Scientist: The target is ClpS, the adapter protein of the ATP-dependent Clp protease: MHASSQIRLTFNQDHPAEHEDDSSGIAVQESKPALQAPPMYKVVLFNDDYTPMDFVVEVLETFFGMNRELATKIMLTVHTEGRAVCGVYTRDIAETKAMQVNQYARESQHPLLCEIEKDG

The starting binder is a nanobody, numbered sequentially rather than by an antibody scheme: QVQLVESGGGLVQAGGSLRLSCAASGFSVRDYVINWFRRAPGKEREFVAAIDGREGVAFYTDSVQGRFTISRDHAKNTVSLQMNSLRPEDTAVYYCAAISRLSRSPYDYWGQGTRVTVSA

Structure prediction before any mutation:
């Protein structure tokens, strides 16, 4: 039962039609920080049958700044509902947090999976 | 030798209350997450409520939120599930289970179950 792991991180893999459009307008995203919010992304942890609960709590405290009570609540949500949102950030920050969590989990020999999803 | 023993089940009319108890021996509930699951006839086991033994953080499935309260008593090494405003759909065998915060799966412990029947 692992369907939730299909969420992919996108690194401009879709057909670049082309596009090169100088109006890739992307530069516009820096124009007015107070009036225009960037697209936001959820950082999501997924349940598995091997990662200890205390490791999940540690991850939530370390990478998401949660106190122990909140981290325990989110950990319980992961185990009971299969997944939980750990925070919402701009894309670059969300990608960095997911990468850091996954790297830390693998260095600690756990299969814990963290991915991002567009918010909204 | 680890044991979990449930008690407190029985027959009750809709709108009534029951208090289930889960007594642990051979380990301290402080170091575990204690869960209640239930299984209605012909259905798969479903999660009801959980409490973290150390921090006392509780989590409930939506259908029991506000009606059921899980609590722990370190002196008696027990976890209780107070069930109020019972409905016929709460009819099930209720199991408590202990999941170690430090390791998974081979260290999970289950009780024998206690039957709750809610008559209309």
């Amino acid at each position: 039962m692992h369907a939730s792991s299909q969420i992919r991180l996108t690194f401009n893999q879709d057909h670049p039609a082309e596009h090169e459009d100088d109006s890739s307008g992307i530069a516009v995203q820096e124009s007015k920080p107070a009036l225009q919010a960037p697209p936001m992304y959820k950082v999501v942890l997924f349940n598995d049958d091997y990662t200890p609960m205390d490791f999940v709590v540690e991850v939530l405290e370390t990478f998401f700044g949660m106190n122990r009570e909140l981290a325990t609540k989110i950990m319980l949500t992961v185990h009971t509902e299969g997944r939980a949102v750990c925070g919402v950030y701009t894309r670059d920050i969300a990608e960095t947090k997911a990468m850091q969590v996954n790297q830390y989990a693998r260095e600690s020999q756990h299969p814990l999976l963290c991915e991002i999803e567009k918010d909204g | 030798q680890v044991q979990l023993v449930e008690s407190g089940g029985g027959l009750v009319q809709a709108g009534g209350s029951l208090r289930l108890s889960c007594a642990a021996s051979g380990f301290s509930v402080r170091d575990y997450v204690i869960n209640w699951f239930r299984r209605a006839p012909g259905k798969e086991r479903e999660f009801v409520a959980a409490i973290d033994g150390r921090e006392g953080v509780a989590f409930y499935t939506d259908s029991v939120q506000g009606r059921f309260t899980i609590s722990r008593d370190h002196a008696k090494n027990t976890v209780s599930l107070q069930m109020n405003s019972l409905r016929p759909e709460d009819t099930a065998v209720y199991y408590c289970a202990a999941i170690s915060r430090l390791s998974r799966s081979p260290y999970d412990y289950w009780g024998q179950g206690t039957r709750v029947t809610v008559s209309a």

Where does it sit?

Colleague: On a largely helical surface with adjoining loops. The binder's Val33, in CDR1, rests on target Met53 and Leu76. CDR2 follows the target from Arg68 to Glu81, while CDR3 meets target Pro52, Met53 and Asp54. All structures and outcomes here are computed, not measured in an assay.

Scientist: Should the binder mutant V33P/R101Y bind worse than the start?

Colleague: Yes, far worse by prediction, with no reliable pose. It replaces both Val33 and the arginine that forms a salt bridge with target Asp54, so either substitution could be responsible.

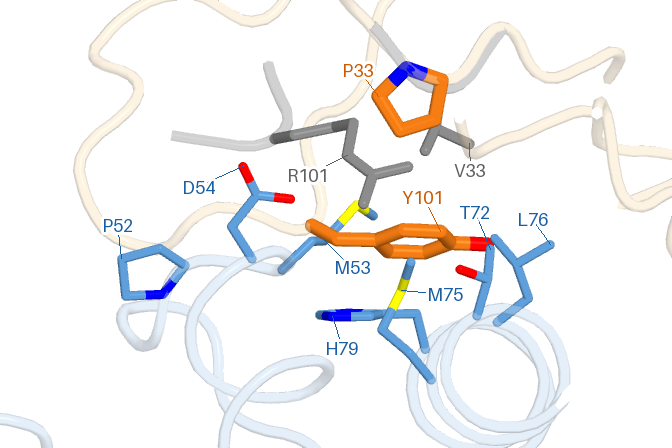
V33P/R101Y laid onto the earlier pose near target Met53, Asp54 and Leu76, with old side chains gray, new ones orange and target residues blue. The close-ups each come from a single predicted structure, whose polar contacts are dashed; the description keeps to bonds found in a majority of the models.

Scientist: Is S100R a help, a hindrance or neither?

Colleague: A predicted hindrance. Binder Ser100 only grazes target Met53, and the mutant cannot be placed with confidence, so the contacts leave the cause open.

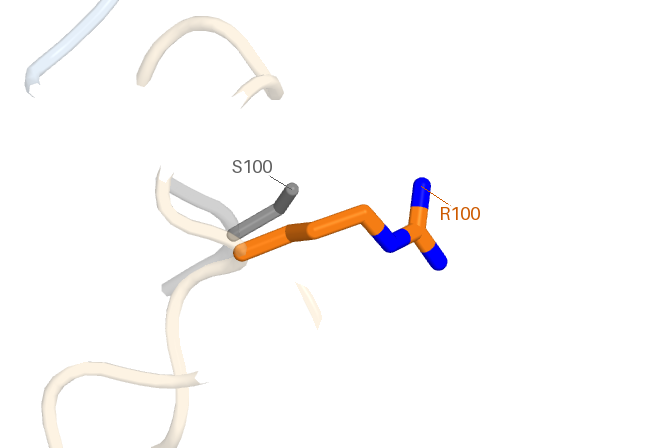
S100R, with no target residue close enough to draw.

Scientist: Would D52E/I99N/S100Y be an upgrade?

Colleague: Yes, a predicted upgrade, and it becomes the working design. Binder Glu52 keeps the contact with target Thr72, position 99 moves from target Met53 to His79, and Tyr100 makes a backbone hydrogen bond with target Met53. The pose shifts, and binder Asn35 gains a hydrogen bond to target His79. No single substitution can take the credit.

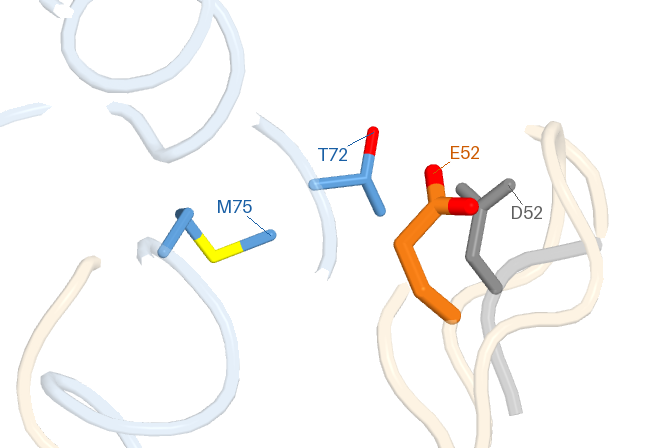
D52E beside target Thr72 and Met75.

Scientist: Does E52L/L102S give the target a stronger partner?

Colleague: No, a much weaker one is predicted, without a dependable pose. Binder Leu102 nestles against target Asn47, Thr51, Val56 and Val78, a space serine probably cannot fill. Losing the acid beside target Thr72 may also matter.

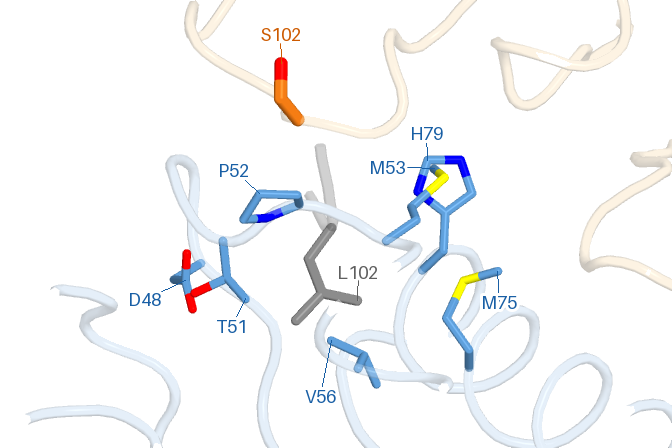
L102S laid onto the earlier pose near target Thr51, Val56 and Met75.

Scientist: Is the effect of E55D on affinity positive, negative or null?

Colleague: Negative, as computed. Aspartate keeps the salt bridge with target Arg68 but loses contact with target Thr72, plausibly because it is one carbon shorter. Binder Phe59 also leaves target Glu81.

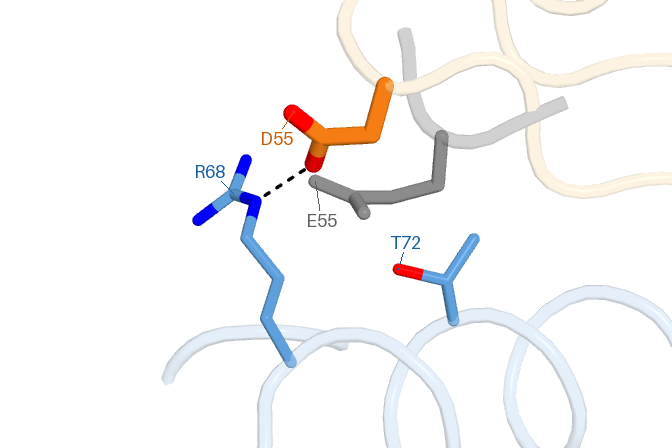
E55D beside target Arg68 and Thr72.

Scientist: Would you expect E52M to loosen the hold?

Colleague: Yes, the predicted hold loosens greatly, and no convincing pose emerges. Binder Glu52 lies against target Thr72. Methionine offers similar reach without the charge, which suggests that length alone is insufficient there.

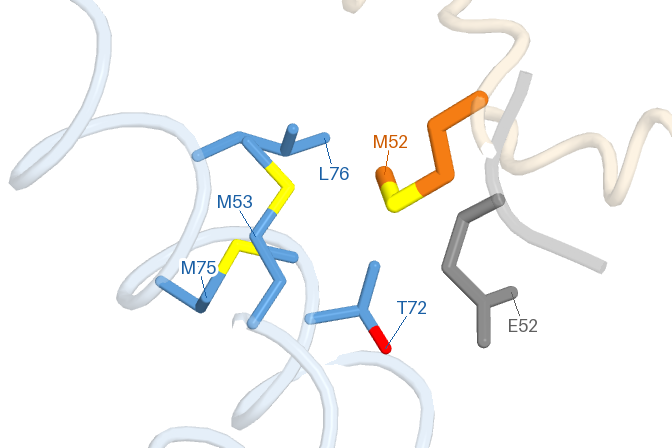
E52M near target Thr72, Met75 and Leu76.

Scientist: Should V33P alone bind worse than the working design?

Colleague: Yes, it is predicted to be far worse, and its placement is uncertain. Binder Val33 touches target Met53, Leu76 and His79. Proline restricts the backbone and removes its amide hydrogen, which may distort this patch.

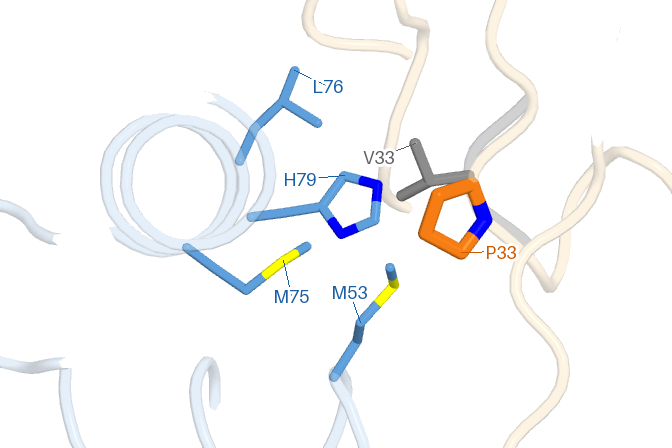
V33P laid onto the earlier pose near target Met53, Leu76 and His79.

Scientist: What is your verdict on N99T/S105T?

Colleague: A predicted help, and both carry forward. Binder Thr99 only brushes target Met53 and His79, where asparagine rested against the histidine, and position 105 still skims target Asp49. Binder Leu102 gains target Met75, so the benefit may be indirect.

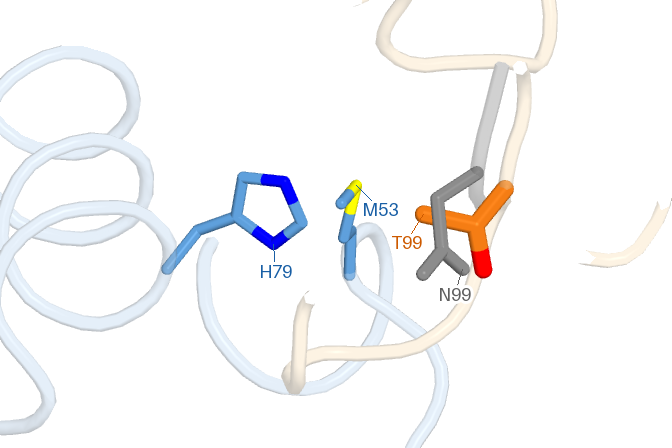
N99T beside target Met53 and His79.

Scientist: Suppose someone swaps in E52D/Y100S/T105S. Is that an upgrade?

Colleague: No, a predicted downgrade. With these starting residues restored, the pose shifts. The backbone bond to target Met53 passes from binder position 100 to Arg101, while binder Leu102 loses its contact with target Asn47 and its backbone bond with target Thr51. CDR3 seems less well seated.

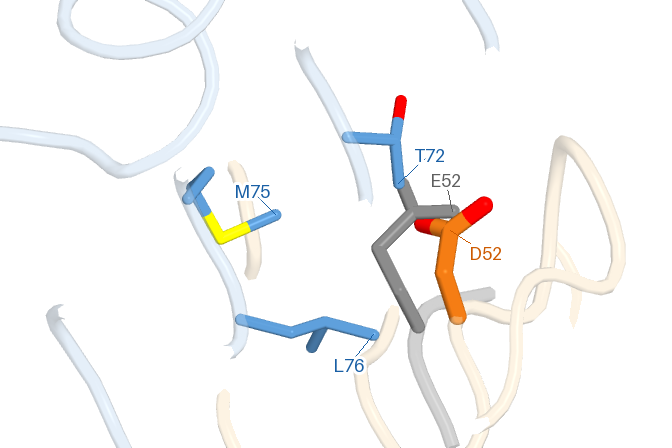
E52D near target Thr72, Met75 and Leu76.

Scientist: Does E52A make a stronger partner?

Colleague: No, a far weaker one by prediction. Alanine touches target Leu76 instead of Thr72. Binder Glu55 also loses that threonine, and binder Arg54 loses its salt bridge with target Asp54. Alongside the methionine result, this suggests that an acid at 52 helps position CDR2.

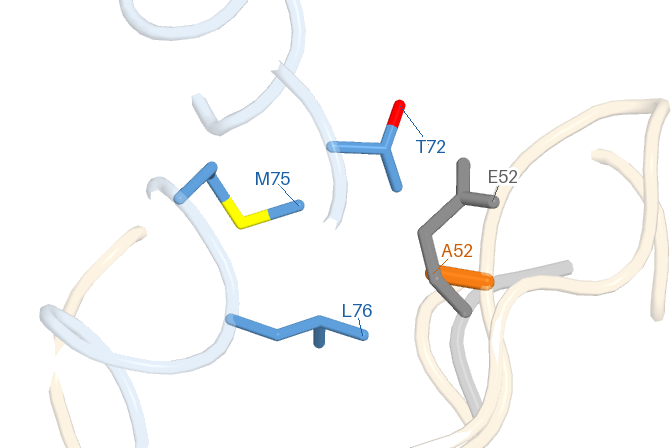
E52A near target Thr72, Met75 and Leu76.

Scientist: What is the effect of R54F/S103I on affinity?

Colleague: Strongly negative, as modelled. Binder Phe54 rests on target Arg68, removing a close pairing of positive charges but also the salt bridge to target Asp54. Binder Ile103 keeps the backbone bond with target Asp48 but lacks serine's hydrogen bond to target Asp49. Either polar loss could matter.

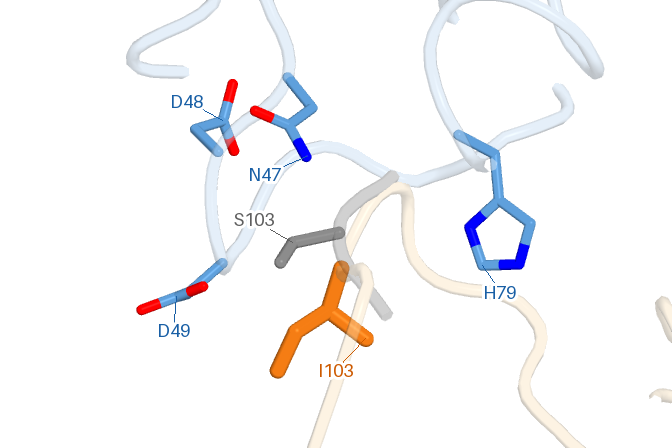
S103I beside target Asp48 and Asp49.

Scientist: Would E55D/V57I loosen the hold?

Colleague: Yes, it is expected to loosen. Binder Asp55 forms a salt bridge with target Arg68 but gives up glutamate's packing against Arg68 and Thr72. Binder Ile57 trades target Leu76 for Glu69, perhaps a poorer neighbour for a nonpolar side chain.

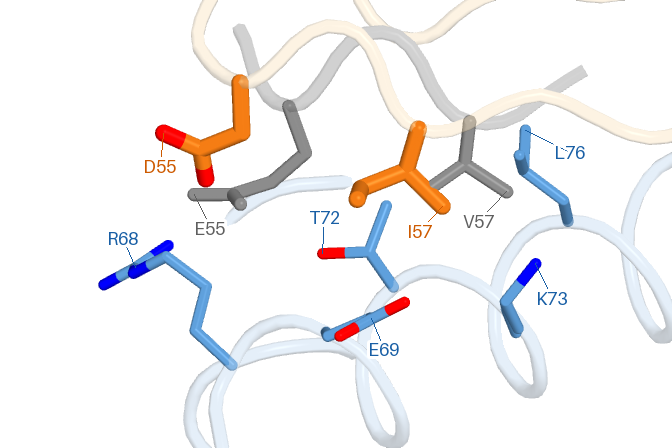
E55D/V57I near target Arg68, Glu69, Thr72 and Leu76.

Scientist: Should R104T bind worse?

Colleague: No, about the same by prediction, so the working design keeps Arg104. Threonine retains target His79 but loses the packing and hydrogen bond with target Thr80, which appear dispensable here.

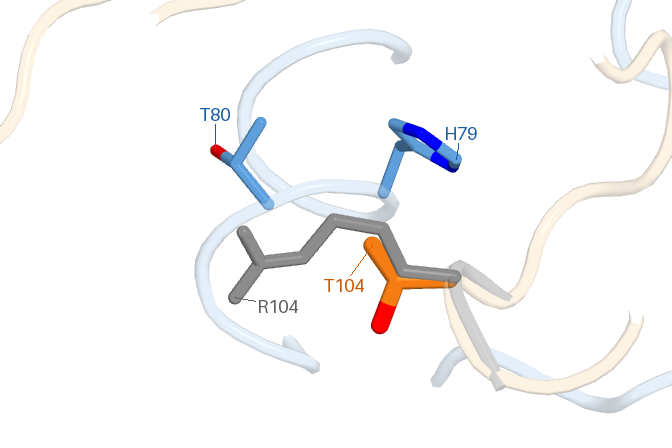
R104T beside target His79 and Thr80.

Scientist: Is P106I a help, a hindrance or neither?

Colleague: A large predicted help, and it joins the working design. Both side chains lie against target Asp49, but their neighbours rearrange. Binder Arg101 gains target Tyr50, binder Arg104 gains target Asn47, and the bond to target His79 passes from the backbone of binder Leu102 to that of Ser103. Removing proline may let CDR3 settle better, although binder Arg54 loses its salt bridge.

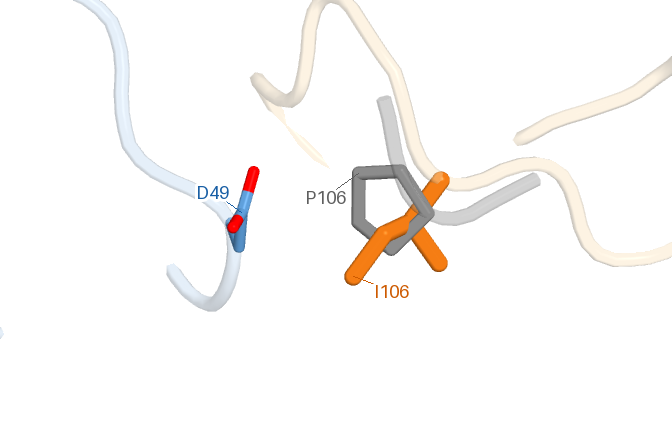
P106I beside target Asp49.

Scientist: Would Y100T/S103K/R104L be an upgrade?

Colleague: No, a steep predicted downgrade. Positions 100 and 103 keep their backbone bonds with target Met53 and Asp48, and Lys103 even forms a salt bridge with target Asp49. But position 104 loses target Asn47, Glu81, Gly82 and the bond to Thr80, and binder Tyr107 leaves target His79. The new charge pair apparently cannot compensate.

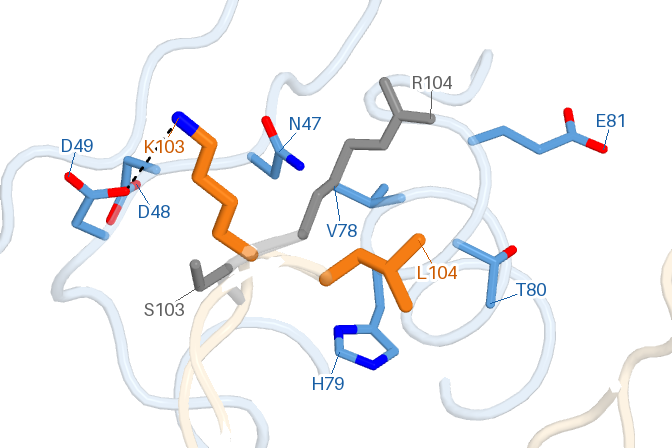
S103K/R104L near target Asp49, His79 and Thr80.

Scientist: Does S28T/E55D/Y100G give a stronger partner?

Colleague: No, a much weaker one is predicted, with no trustworthy pose. Binder Ser28 has no consistent target contact, and E55D is unfavorable alone. Glycine may also make the backbone that bonds to target Met53 too flexible.

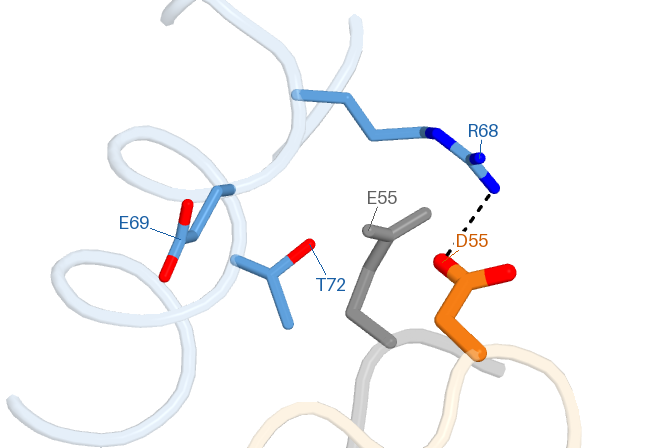
E55D near target Arg68, Glu69 and Thr72.

Scientist: Is E55D/T99N/Y100G positive, negative or null for affinity?

Colleague: Strongly negative by prediction, again without a settled pose. Binder Thr99 makes only glancing contacts. Suspicion falls on the shared E55D/Y100G pair, though glycine's part is not isolated.

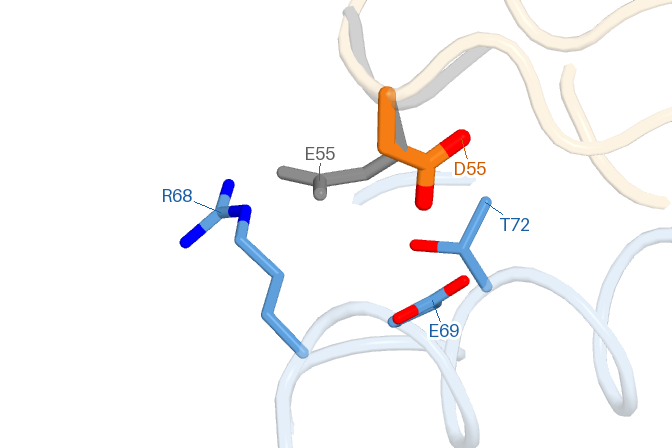
E55D laid onto the earlier pose near target Arg68, Glu69 and Thr72.

Scientist: Would you expect L102G/R104S to loosen the hold?

Colleague: Yes, the predicted hold loosens sharply, and the pose is unresolved. Glycine removes the side chain lodged among target Val56, Met75 and Val78. That seems the likelier cause, since position 104 tolerates threonine in an earlier design, although Arg104 now has different contacts to lose.

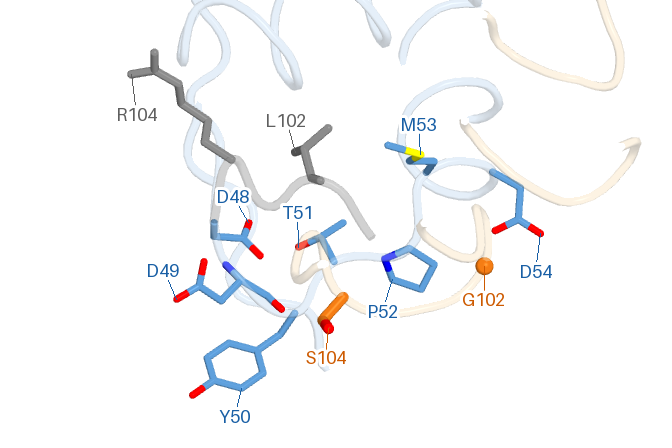
L102G/R104S laid onto the earlier pose near target Asp49, Thr51 and Met53.

Scientist: Should R101G bind worse than the working design?

Colleague: Yes, far worse, as computed. Binder Arg101 leans on target Tyr50, whereas glycine merely grazes target Thr51, Met53 and His79. Lost packing and a floppier loop are both plausible causes.

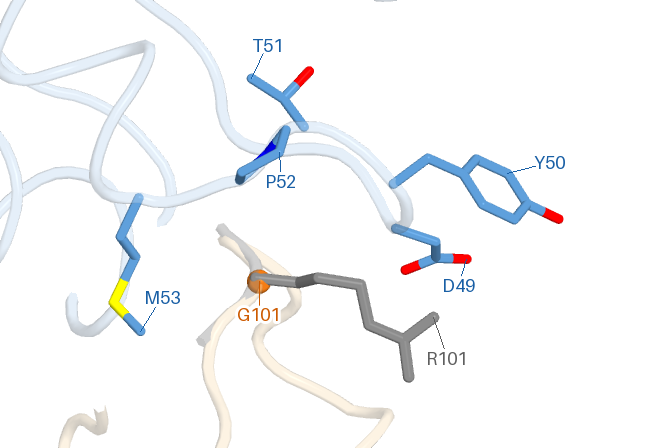
R101G near target Tyr50, Thr51 and Met53.

Scientist: Which design comes out best overall?

Colleague: The one carrying D52E/I99T/S100Y/S105T/P106I, predicted to bind far better than the start, with a confidently modelled interface: QVQLVESGGGLVQAGGSLRLSCAASGFSVRDYVINWFRRAPGKEREFVAAIEGREGVAFYTDSVQGRFTISRDHAKNTVSLQMNSLRPEDTAVYYCAATYRLSRTIYDYWGQGTRVTVSA

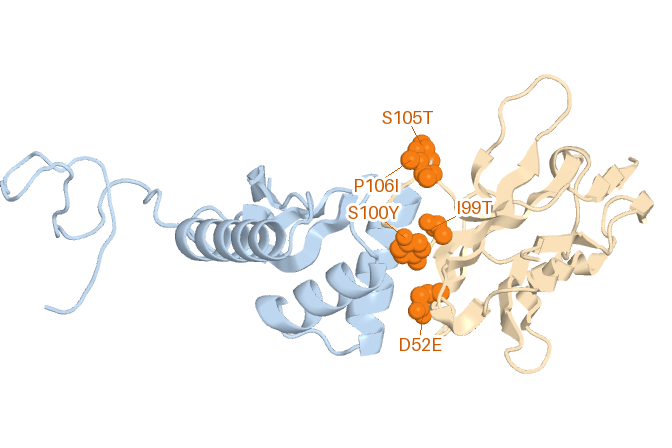
The final complex, with the target pale blue, the binder pale orange and side chains that differ from the start as orange spheres.

Scientist: So what does this target want from a binder?

Colleague: The predictions favor a CDR3 whose backbone at 100, 102 and 103 bonds with target Met53, Thr51 and Asp48. In that loop, they favor leucine at 102 for the target's hydrophobic patch, arginine at 101 against target Tyr50, and isoleucine over proline at 106. Tyrosine at 100 and a small hydrogen-bonding serine at 103 also look suitable, though, like Leu102, they are judged only from combined substitutions.

Along the target's helical face, they favor glutamates at binder positions 52 and 55, both reaching target Thr72 and the latter pairing with target Arg68. Binder Val33, Phe47, Val57 and Phe59 supply nonpolar packing, and Asn35 bonds to target His79. They disfavor proline at 33, nonpolar residues at 52, the shorter acid at 55, and glycine at 101 or, less certainly, on either side of it.